The target is an ATP-binding protein from Streptomycetaceae.

Target sequence: MSDPRCRCTCPGATVWVTGRPLADRLAAAYALAERLFAQARRVAVLDRYDDLCADAARLGVVAEVLARNGVVVIVPCAAEGLDAVRSRHEASGTRYVEVSVTGRKSPEESASAALGRLVTHD

Starting nanobody, numbered sequentially along the chain: QVQLVESGGGLVQAGGSLRLSCAASGRIPIPGSMGWFRQAPGKEREIVGAISVGGVNTYYADSVRGRVTISRDYAQNTVYLQMNSLKPEDTAVYYCAADRRRLLTVSVDESDYDYWGQGTQVTVSS

A model of the two together, with the target as the first chain:
Amino acid sequence: MSDPRCRCTCPGATVWVTGRPLADRLAAAYALAERLFAQARRVAVLDRYDDLCADAARLGVVAEVLARNGVVVIVPCAAEGLDAVRSRHEASGTRYVEVSVTGRKSPEESASAALGRLVTHD
Amino acid sequence: QVQLVESGGGLVQAGGSLRLSCAASGRIPIPGSMGWFRQAPGKEREIVGAISVGGVNTYYADSVRGRVTISRDYAQNTVYLQMNSLKPEDTAVYYCAADRRRLLTVSVDESDYDYWGQGTQVTVSS
């Protein structure tokens, strides 16, 4: 379902938000989503409410499908070994960035870092 | 399920300050967009302000604008309402509430809030 306010900035992306703790990943993911939503981007958060992210490969598939269809997909998941996720996005030419919340002071700082990476990969 | 508990109310002199806390508990580490509401004797409950999940979007009612600040502590799963320059007309029971449906913005409509605390009394004397 398309967002009627889309400004045709059209290329989607997957933003994988890593690091600990869970609360910081979720806060950063929603801060980023809020800023993108305010810019009329189509955005989805594939959040996890537990600290386990055993299904990262499956989330990566869902994220890549959404991202290649123009959605900025944000995945707050502390999975180790994201090689399969990275390889899938590379293979399909779908934009992918990772941002860690570890060592950052606020959700706003993490969201700004993610936005910066999305801009520089255009 | 989410449980919300307000604290920090009490009696304060006009011109004073109070900080109300809303602690969330349950299995969900972020209860949603959070609103603060108040109900004075004989009046309908009204929004005081709200803050989004990520904290990027905030709202403050005109009657309190410039005198209140809402913030979140994600590690403690707590939302605060800092009230300064309190007036006798701020006397009310203050409630926190969570909106689990509208996660990227805030609502001023109390019917959008799914979970409510029991309230905390604030009394401002002249």
């Amino acid at each position: 379902m398309s967002d009627p306010r889309c400004r045709c900035t059209c290329p989607g992306a997957t933003v994988w938000v890593t690091g600990r703790p869970l609360a910081d990943r979720l806060a950063a993911a929603y801060a980023l989503a809020e800023r993108l939503f305010a810019q009329a981007r189509r955005v989805a958060v594939l959040d996890r409410y537990d600290d386990l992210c055993a299904d990262a490969a499956r989330l990566g598939v869902v994220a890549e499908v959404l991202a290649r269809n123009g959605v900025v997909v944000i995945v707050p998941c502390a999975a180790e070994g994201l090689d399969a996720v990275r390889s899938r996005h590379e293979a399909s030419g779908t934009r992918y960035v990772e941002v860690s919340v570890t060592g950052r002071k606020s959700p706003e700082e993490s969201a700004s870092a993610a936005l910066g990476r999305l801009v520089t990969h255009d | 399920q989410v449980q919300l508990v307000e604290s920090g109310g009490g009696l304060v002199q006009a011109g004073g300050s109070l900080r109300l806390s809303c602690a969330a508990s349950g299995r969900i580490p972020i209860p949603g967009s959070m609103g603060w509401f108040r109900q004075a004797p004989g009046k309908e409950r009204e929004i005081v302000g709200a803050i989004s999940v990520g904290g990027v979007n905030t709202y403050y009612a005109d009657s309190v604008r410039g005198r209140v600040t809402i913030s979140r502590d994600y590690a403690q799963n707590t939302v605060y309402l800092q009230m300064n320059s309190l007036k006798p007309e701020d006397t009310a029971v203050y409630y926190c509430a969570a909106d689990r449906r509208r996660l990227l913005t805030v609502s001023v409509d109390e019917s959008d809030y799914d979970y409510w605390g029991q309230g905390t009394q604030v009394t401002v004397s002249s």

All structures and binding effects described here come from computation rather than experiment.

## Variant 1

Is binding lost with the nanobody edits Ile28Tyr, Ser52Arg and Gly55Ser?

Prediction: Yes, modelled binding declines sharply. In the starting binder, Ile28 in CDR1 rests against target Tyr49, while in CDR2 Ser52 hydrogen-bonds to target Glu34 and Gly55 grazes it. The variant has no reliable bound structure, so no single edit can be blamed. The starting design remains the running best.

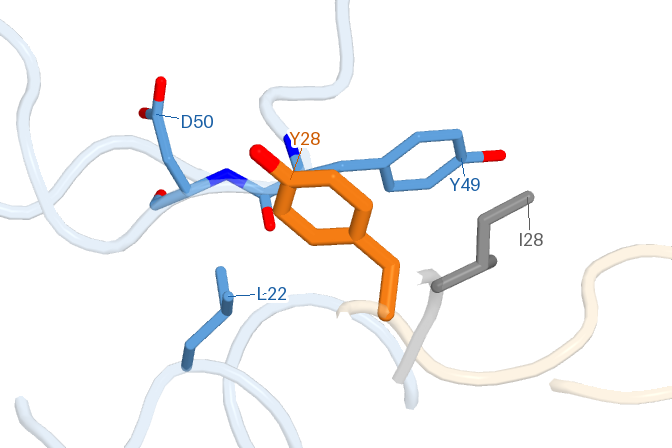
Ile28Tyr is overlaid on the earlier pose near target Leu22, Tyr49 and Asp50, with the old side chain gray, the new one orange and target residues blue. In every panel, a dashed line is a polar contact in that particular model; a bond that most other predictions lack is treated as absent in the text.

## Variant 2

What's the effect of Arg102Lys on binding to the target?

Prediction: Positive. Neither side chain at this CDR3 position keeps a steady contact, but binder Thr105 now packs against target Phe37. The benefit may therefore come indirectly, through the way the loop sits. Arg102Lys is carried forward.

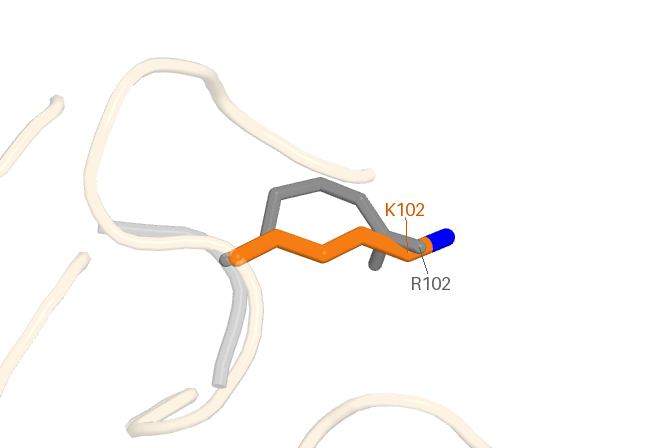
Arg102Lys is shown with no target residue near enough to draw.

## Variant 3

Compared with the running best, does the version with Ser52Val, Val53Ile and Leu103Tyr have improved binding?

Prediction: No, computed binding is far weaker. Before the edits, binder Ser52 and the Val53 backbone hydrogen-bond to target Glu34, while Val53 and CDR3's Leu103 lie against target Tyr30. Afterwards the binder cannot be placed with confidence. Valine lacks serine's bonding hydroxyl, a plausible cost that this variant does not isolate. All three edits are dropped.

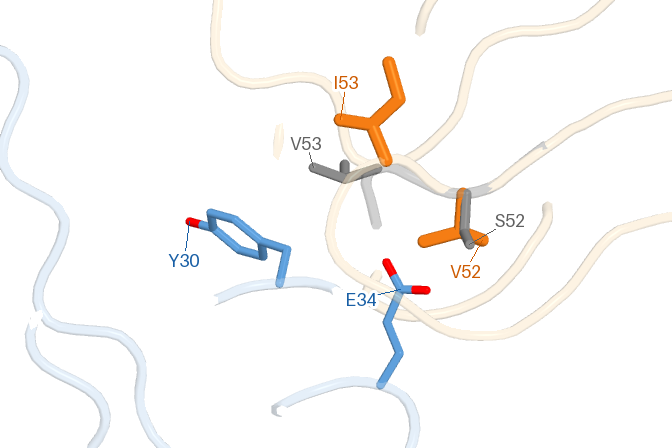
Val53Ile and Ser52Val are overlaid on the earlier pose beside target Tyr30 and Glu34.

## Variant 4

Is binding lost with Ser52Thr?

Prediction: Yes, expected binding declines. Threonine keeps the hydrogen bond to target Glu34 and, with its extra methyl group, also packs against it. The binder's backbone loses a bond to Glu34 at Val53 and gains one at Asn57. This trade does not clearly explain the decline, and the running best is unchanged.

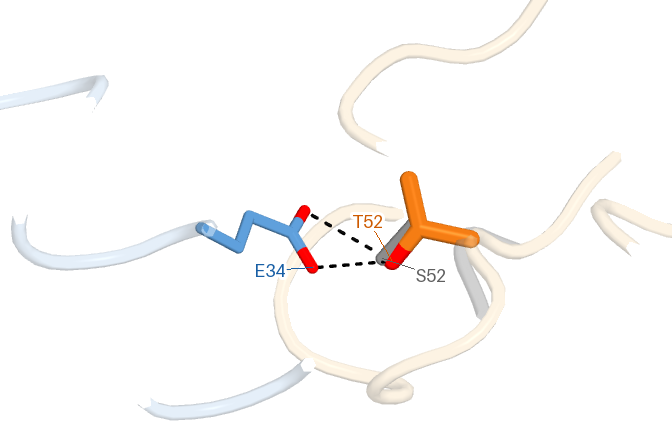
Ser52Thr is shown beside target Glu34.

## Variant 5

How does Pro29Arg affect binding?

Prediction: Negatively. Pro29 in CDR1 packs against target Leu26 and Tyr49. Arginine instead hydrogen-bonds to the backbone of target Asp47 and forms a salt bridge with target Asp51. These polar links apparently fail to repay the loss of proline's packing or rigidity, so proline stays.

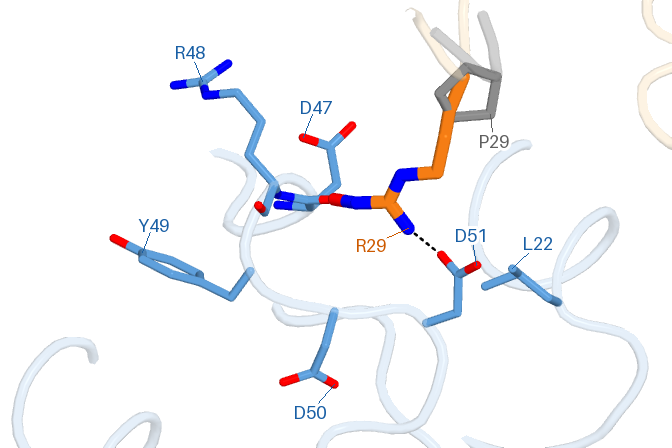
Pro29Arg is shown near target Asp47, Tyr49 and Asp51, with the old binder overlaid on the new pose.

## Variant 6

Does the version with Ile30Gly, Val53Ile and Asn57Arg bind better than the running best?

Prediction: No, modelled binding falls steeply. Glycine removes the CDR1 side chain that touches target Leu26. Binder Ile53 still meets target Tyr30 but lacks the backbone bond to target Glu34, which Arg57, like the asparagine it replaces, only brushes. Binder Pro29 and Leu103 also lose contacts, and new packing by framework residues Tyr74 and Ala75 seems not to compensate. The edits are discarded.

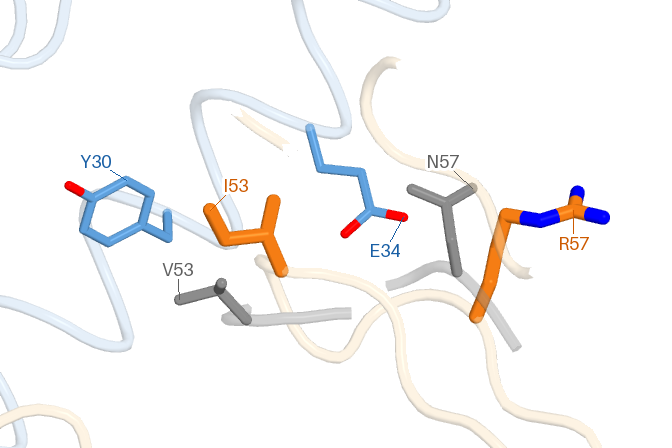
Val53Ile and Asn57Arg are shown with target Tyr30 and Glu34.

## Variant 7

Is binding lost with Ser52Lys?

Prediction: Yes, computed binding drops greatly, and no dependable complex emerges. A positive charge might seem a good match for target Glu34, but lysine is much longer than the serine that bonds to it. The site probably needs a short hydrogen-bond donor. The running best keeps Ser52.

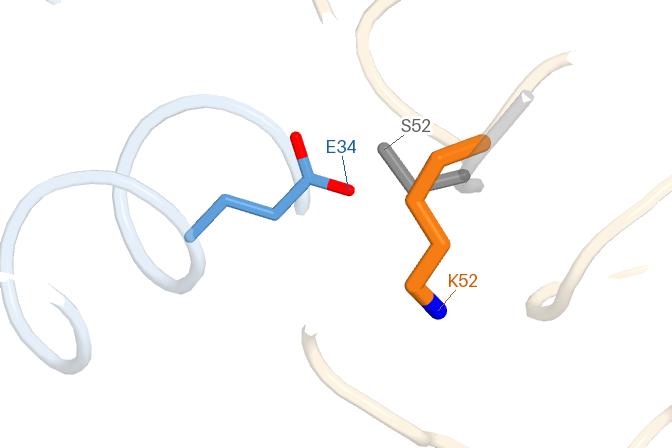
Ser52Lys is shown beside target Glu34.

## Variant 8

What's the effect of Gly54Met, Val56Ile and Asn57Ile on binding, in brief?

Prediction: Strongly negative. In the running best, the Gly54 and Val56 backbones hydrogen-bond to target Glu34, and Val56 nestles against the target helix at Ala31, Glu34 and Arg35. Binder Asn57 has only marginal contact. The variant finds no convincing placement, perhaps because added bulk distorts this CDR2 turn. None of the edits is kept.

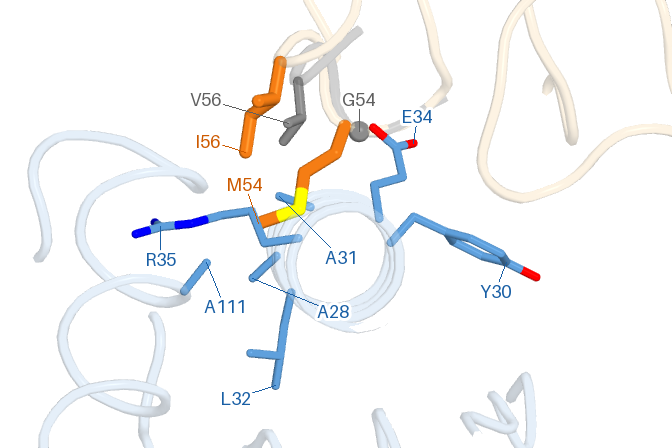
Gly54Met and Val56Ile are overlaid on the earlier pose near target Ala31, Glu34 and Arg35.

## Variant 9

Compared with the running best, does the version with Val53Leu, Thr105Ile and Glu110Pro have improved binding?

Prediction: Yes, expected binding improves. Binder Leu53 stays against target Tyr30, although its backbone bond to target Glu34 goes. In CDR3, Ile105 keeps threonine's contact with target Phe37 and offers the ring a more hydrophobic partner, while position 110 has no lasting contact before or after.

Binder Pro29 also picks up target Leu22, and Lys102 replaces Leu103 against target Tyr30. Better nonpolar packing may explain the gain, though the credit cannot be divided. All three edits are carried forward.

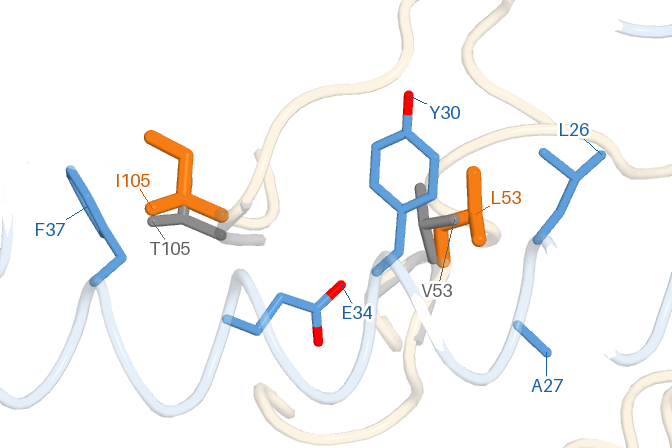
Val53Leu and Thr105Ile are shown with target Leu26, Tyr30, Glu34 and Phe37.

## Variant 10

Is binding lost with Pro29Gly, Leu53Ser and Leu104Met?

Prediction: Yes, modelled binding declines heavily. Gly29 gives up proline's packing against target Leu22 and Tyr49, and Ser53 only skims target Tyr30. In CDR3, Leu104 touches target Tyr30, Ala33, Glu34 and Phe37, whereas methionine retains just the last two. The binder shifts and makes other contacts, but the lost hydrophobic fit probably outweighs them. The running best stands.

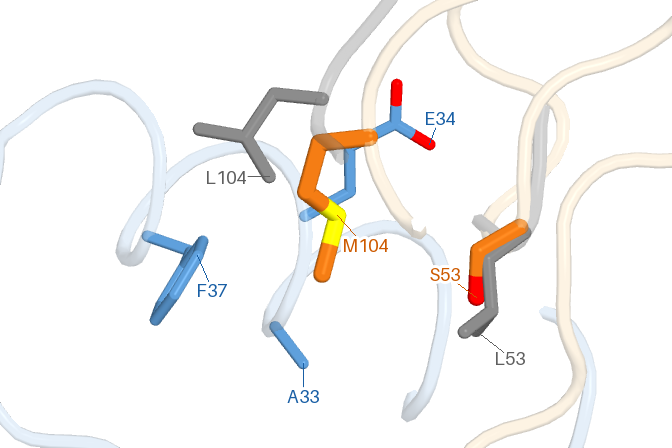
Leu104Met and Leu53Ser are shown with target Ala33, Glu34 and Phe37, with the old binder overlaid on the new pose.

## Variant 11

Briefly, what's the effect of Ile28Thr on binding?

Prediction: Strongly negative. Here neither isoleucine nor threonine holds a steady contact from this CDR1 position, yet binder Lys102 and Leu104 both lose their packing against target Tyr30. Local contacts do not explain the result, though isoleucine may help support the loops. Ile28 is retained.

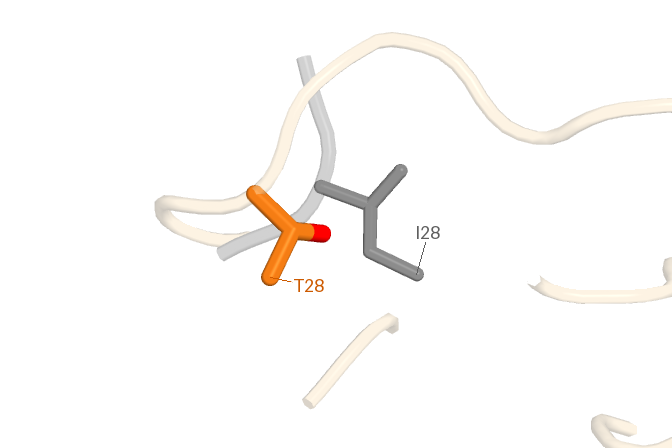
Ile28Thr is shown with the old binder overlaid on the new pose and no target residue close enough to draw.

## Variant 12

Does the version with Leu53Phe, Asn57Thr and Ile105Phe bind better than the running best?

Prediction: No, computed binding is much poorer. Binder Phe53 adds target Leu26 and Ala27 to leucine's contact with Tyr30. Binder Thr57 turns a faint contact with target Glu34 into hydrogen bonds, and Phe105 stays on target Phe37. However, binder Val56 loses its backbone bond to Glu34, while Pro29 and Lys102 leave target Leu22 and Tyr30, respectively. The new contacts may come at the expense of better ones, and the edits are dropped.

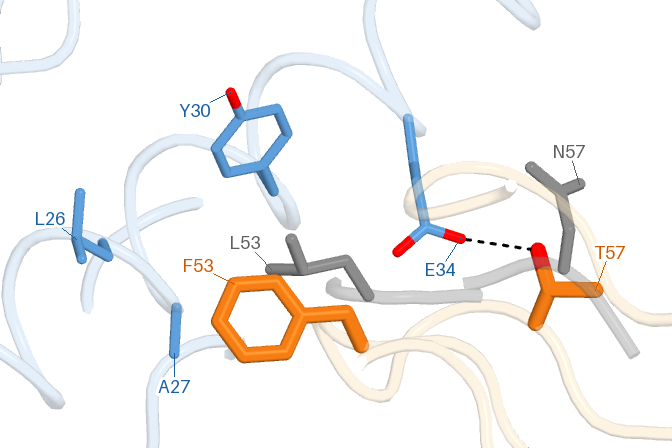
Leu53Phe and Asn57Thr are shown with target Leu26, Ala27, Tyr30 and Glu34.

## Variant 13

Is binding lost with Ser52Thr, Lys102Arg and Leu103Arg?

Prediction: No, a gain is expected. Binder Arg102 keeps the packing against target Tyr30 and Tyr49 that lysine has in this comparison, and adds packing and a salt bridge with target Asp47. Binder Thr52 preserves the hydrogen bond to target Glu34 and also packs against it. Position 103 still only grazes that glutamate, and binder Pro29 loses target Leu22.

The salt bridge is a tempting explanation, but as single edits in earlier designs, lysine beats arginine at 102 and serine beats threonine at 52. Their value may depend on the surrounding residues, or Arg103 may help indirectly. All three edits enter the running best.

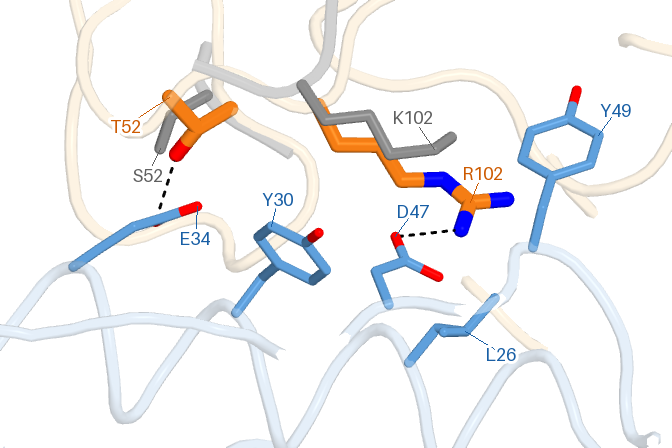
Lys102Arg and Ser52Thr are shown with target Tyr30, Glu34, Asp47 and Tyr49.

## Variant 14

What's the effect of Asn57Asp, Arg103Pro and Ile105Leu on binding, in short?

Prediction: Strongly negative. Asp57 replaces a neutral side chain with a negative one close to target Glu34, where repulsion is likely. Pro103 loses arginine's light touch on that residue, and Leu105 lets go of target Phe37. The binder shifts, and its Val56 parts from target Arg35. Any of the edits could contribute, and none is kept.

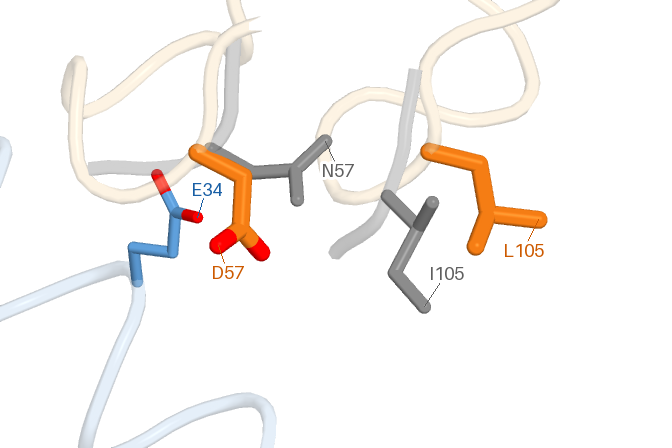
Asn57Asp and Ile105Leu are shown with target Glu34, with the old binder overlaid on the new pose.

## Variant 15

Compared with the running best, does the version with Leu53Gly, Gly54Asn and Arg100Ile have improved binding?

Prediction: No, modelled binding is far weaker. Beforehand, binder Leu53 leans on target Leu26 and Tyr30, the Gly54 backbone bonds to target Glu34, and CDR3's Arg100 just reaches target Tyr49. The variant yields no trustworthy bound arrangement. Removing leucine's packing while altering the glycine turn could undermine CDR2, but the edits are not tested separately. The running best is unchanged.

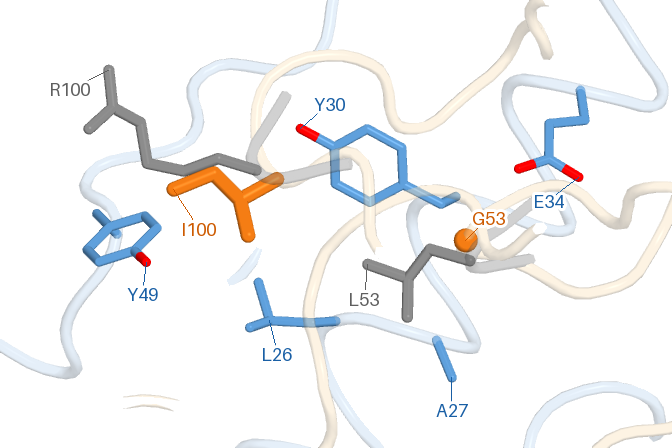
Arg100Ile and Leu53Gly are overlaid on the earlier pose near target Leu26, Tyr30, Glu34 and Tyr49.

## What the target wants

The best design overall is variant 13, with a confidently modelled interface and far better predicted binding than the start. It carries Ser52Thr, Val53Leu, Leu103Arg, Thr105Ile and Glu110Pro, with position 102 back at arginine.

Final sequence: QVQLVESGGGLVQAGGSLRLSCAASGRIPIPGSMGWFRQAPGKEREIVGAITLGGVNTYYADSVRGRVTISRDYAQNTVYLQMNSLKPEDTAVYYCAADRRRRLIVSVDPSDYDYWGQGTQVTVSS

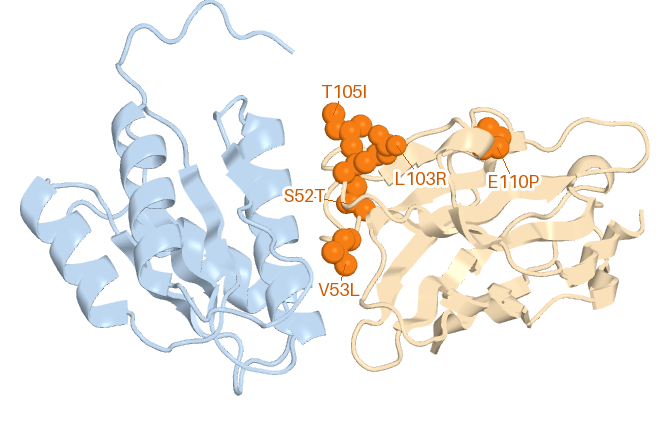
The final complex shows the target in pale blue and the binder in pale orange, with side chains that differ from the start as orange spheres.

The predictions favor a compact CDR2 turn around target Glu34, with a small hydroxyl side chain at binder position 52 and backbone hydrogen bonds from Gly54, Gly55 and Val56. Around it they favor aliphatic packing: binder Leu53 on target Leu26 and Tyr30, Leu104 between target Tyr30 and Phe37, and Ile105 on target Phe37. In the final combination, binder Arg102 spans target Tyr30, Asp47 and Tyr49. Binder Ile28 meets target Tyr49, Ile30 meets target Ala23, and framework Tyr74 rests on target Ala27 and Pro107.

Single edits argue against lysine at binder position 52, arginine at 29 and threonine at 28. Less certainly, combined edits argue against replacing the CDR2 glycines, putting a negative charge at 57, or exchanging the aliphatic contact residues for tiny or aromatic ones. The predictions favor preserving the fit around target Tyr30, Glu34 and Phe37 over simply adding contacts.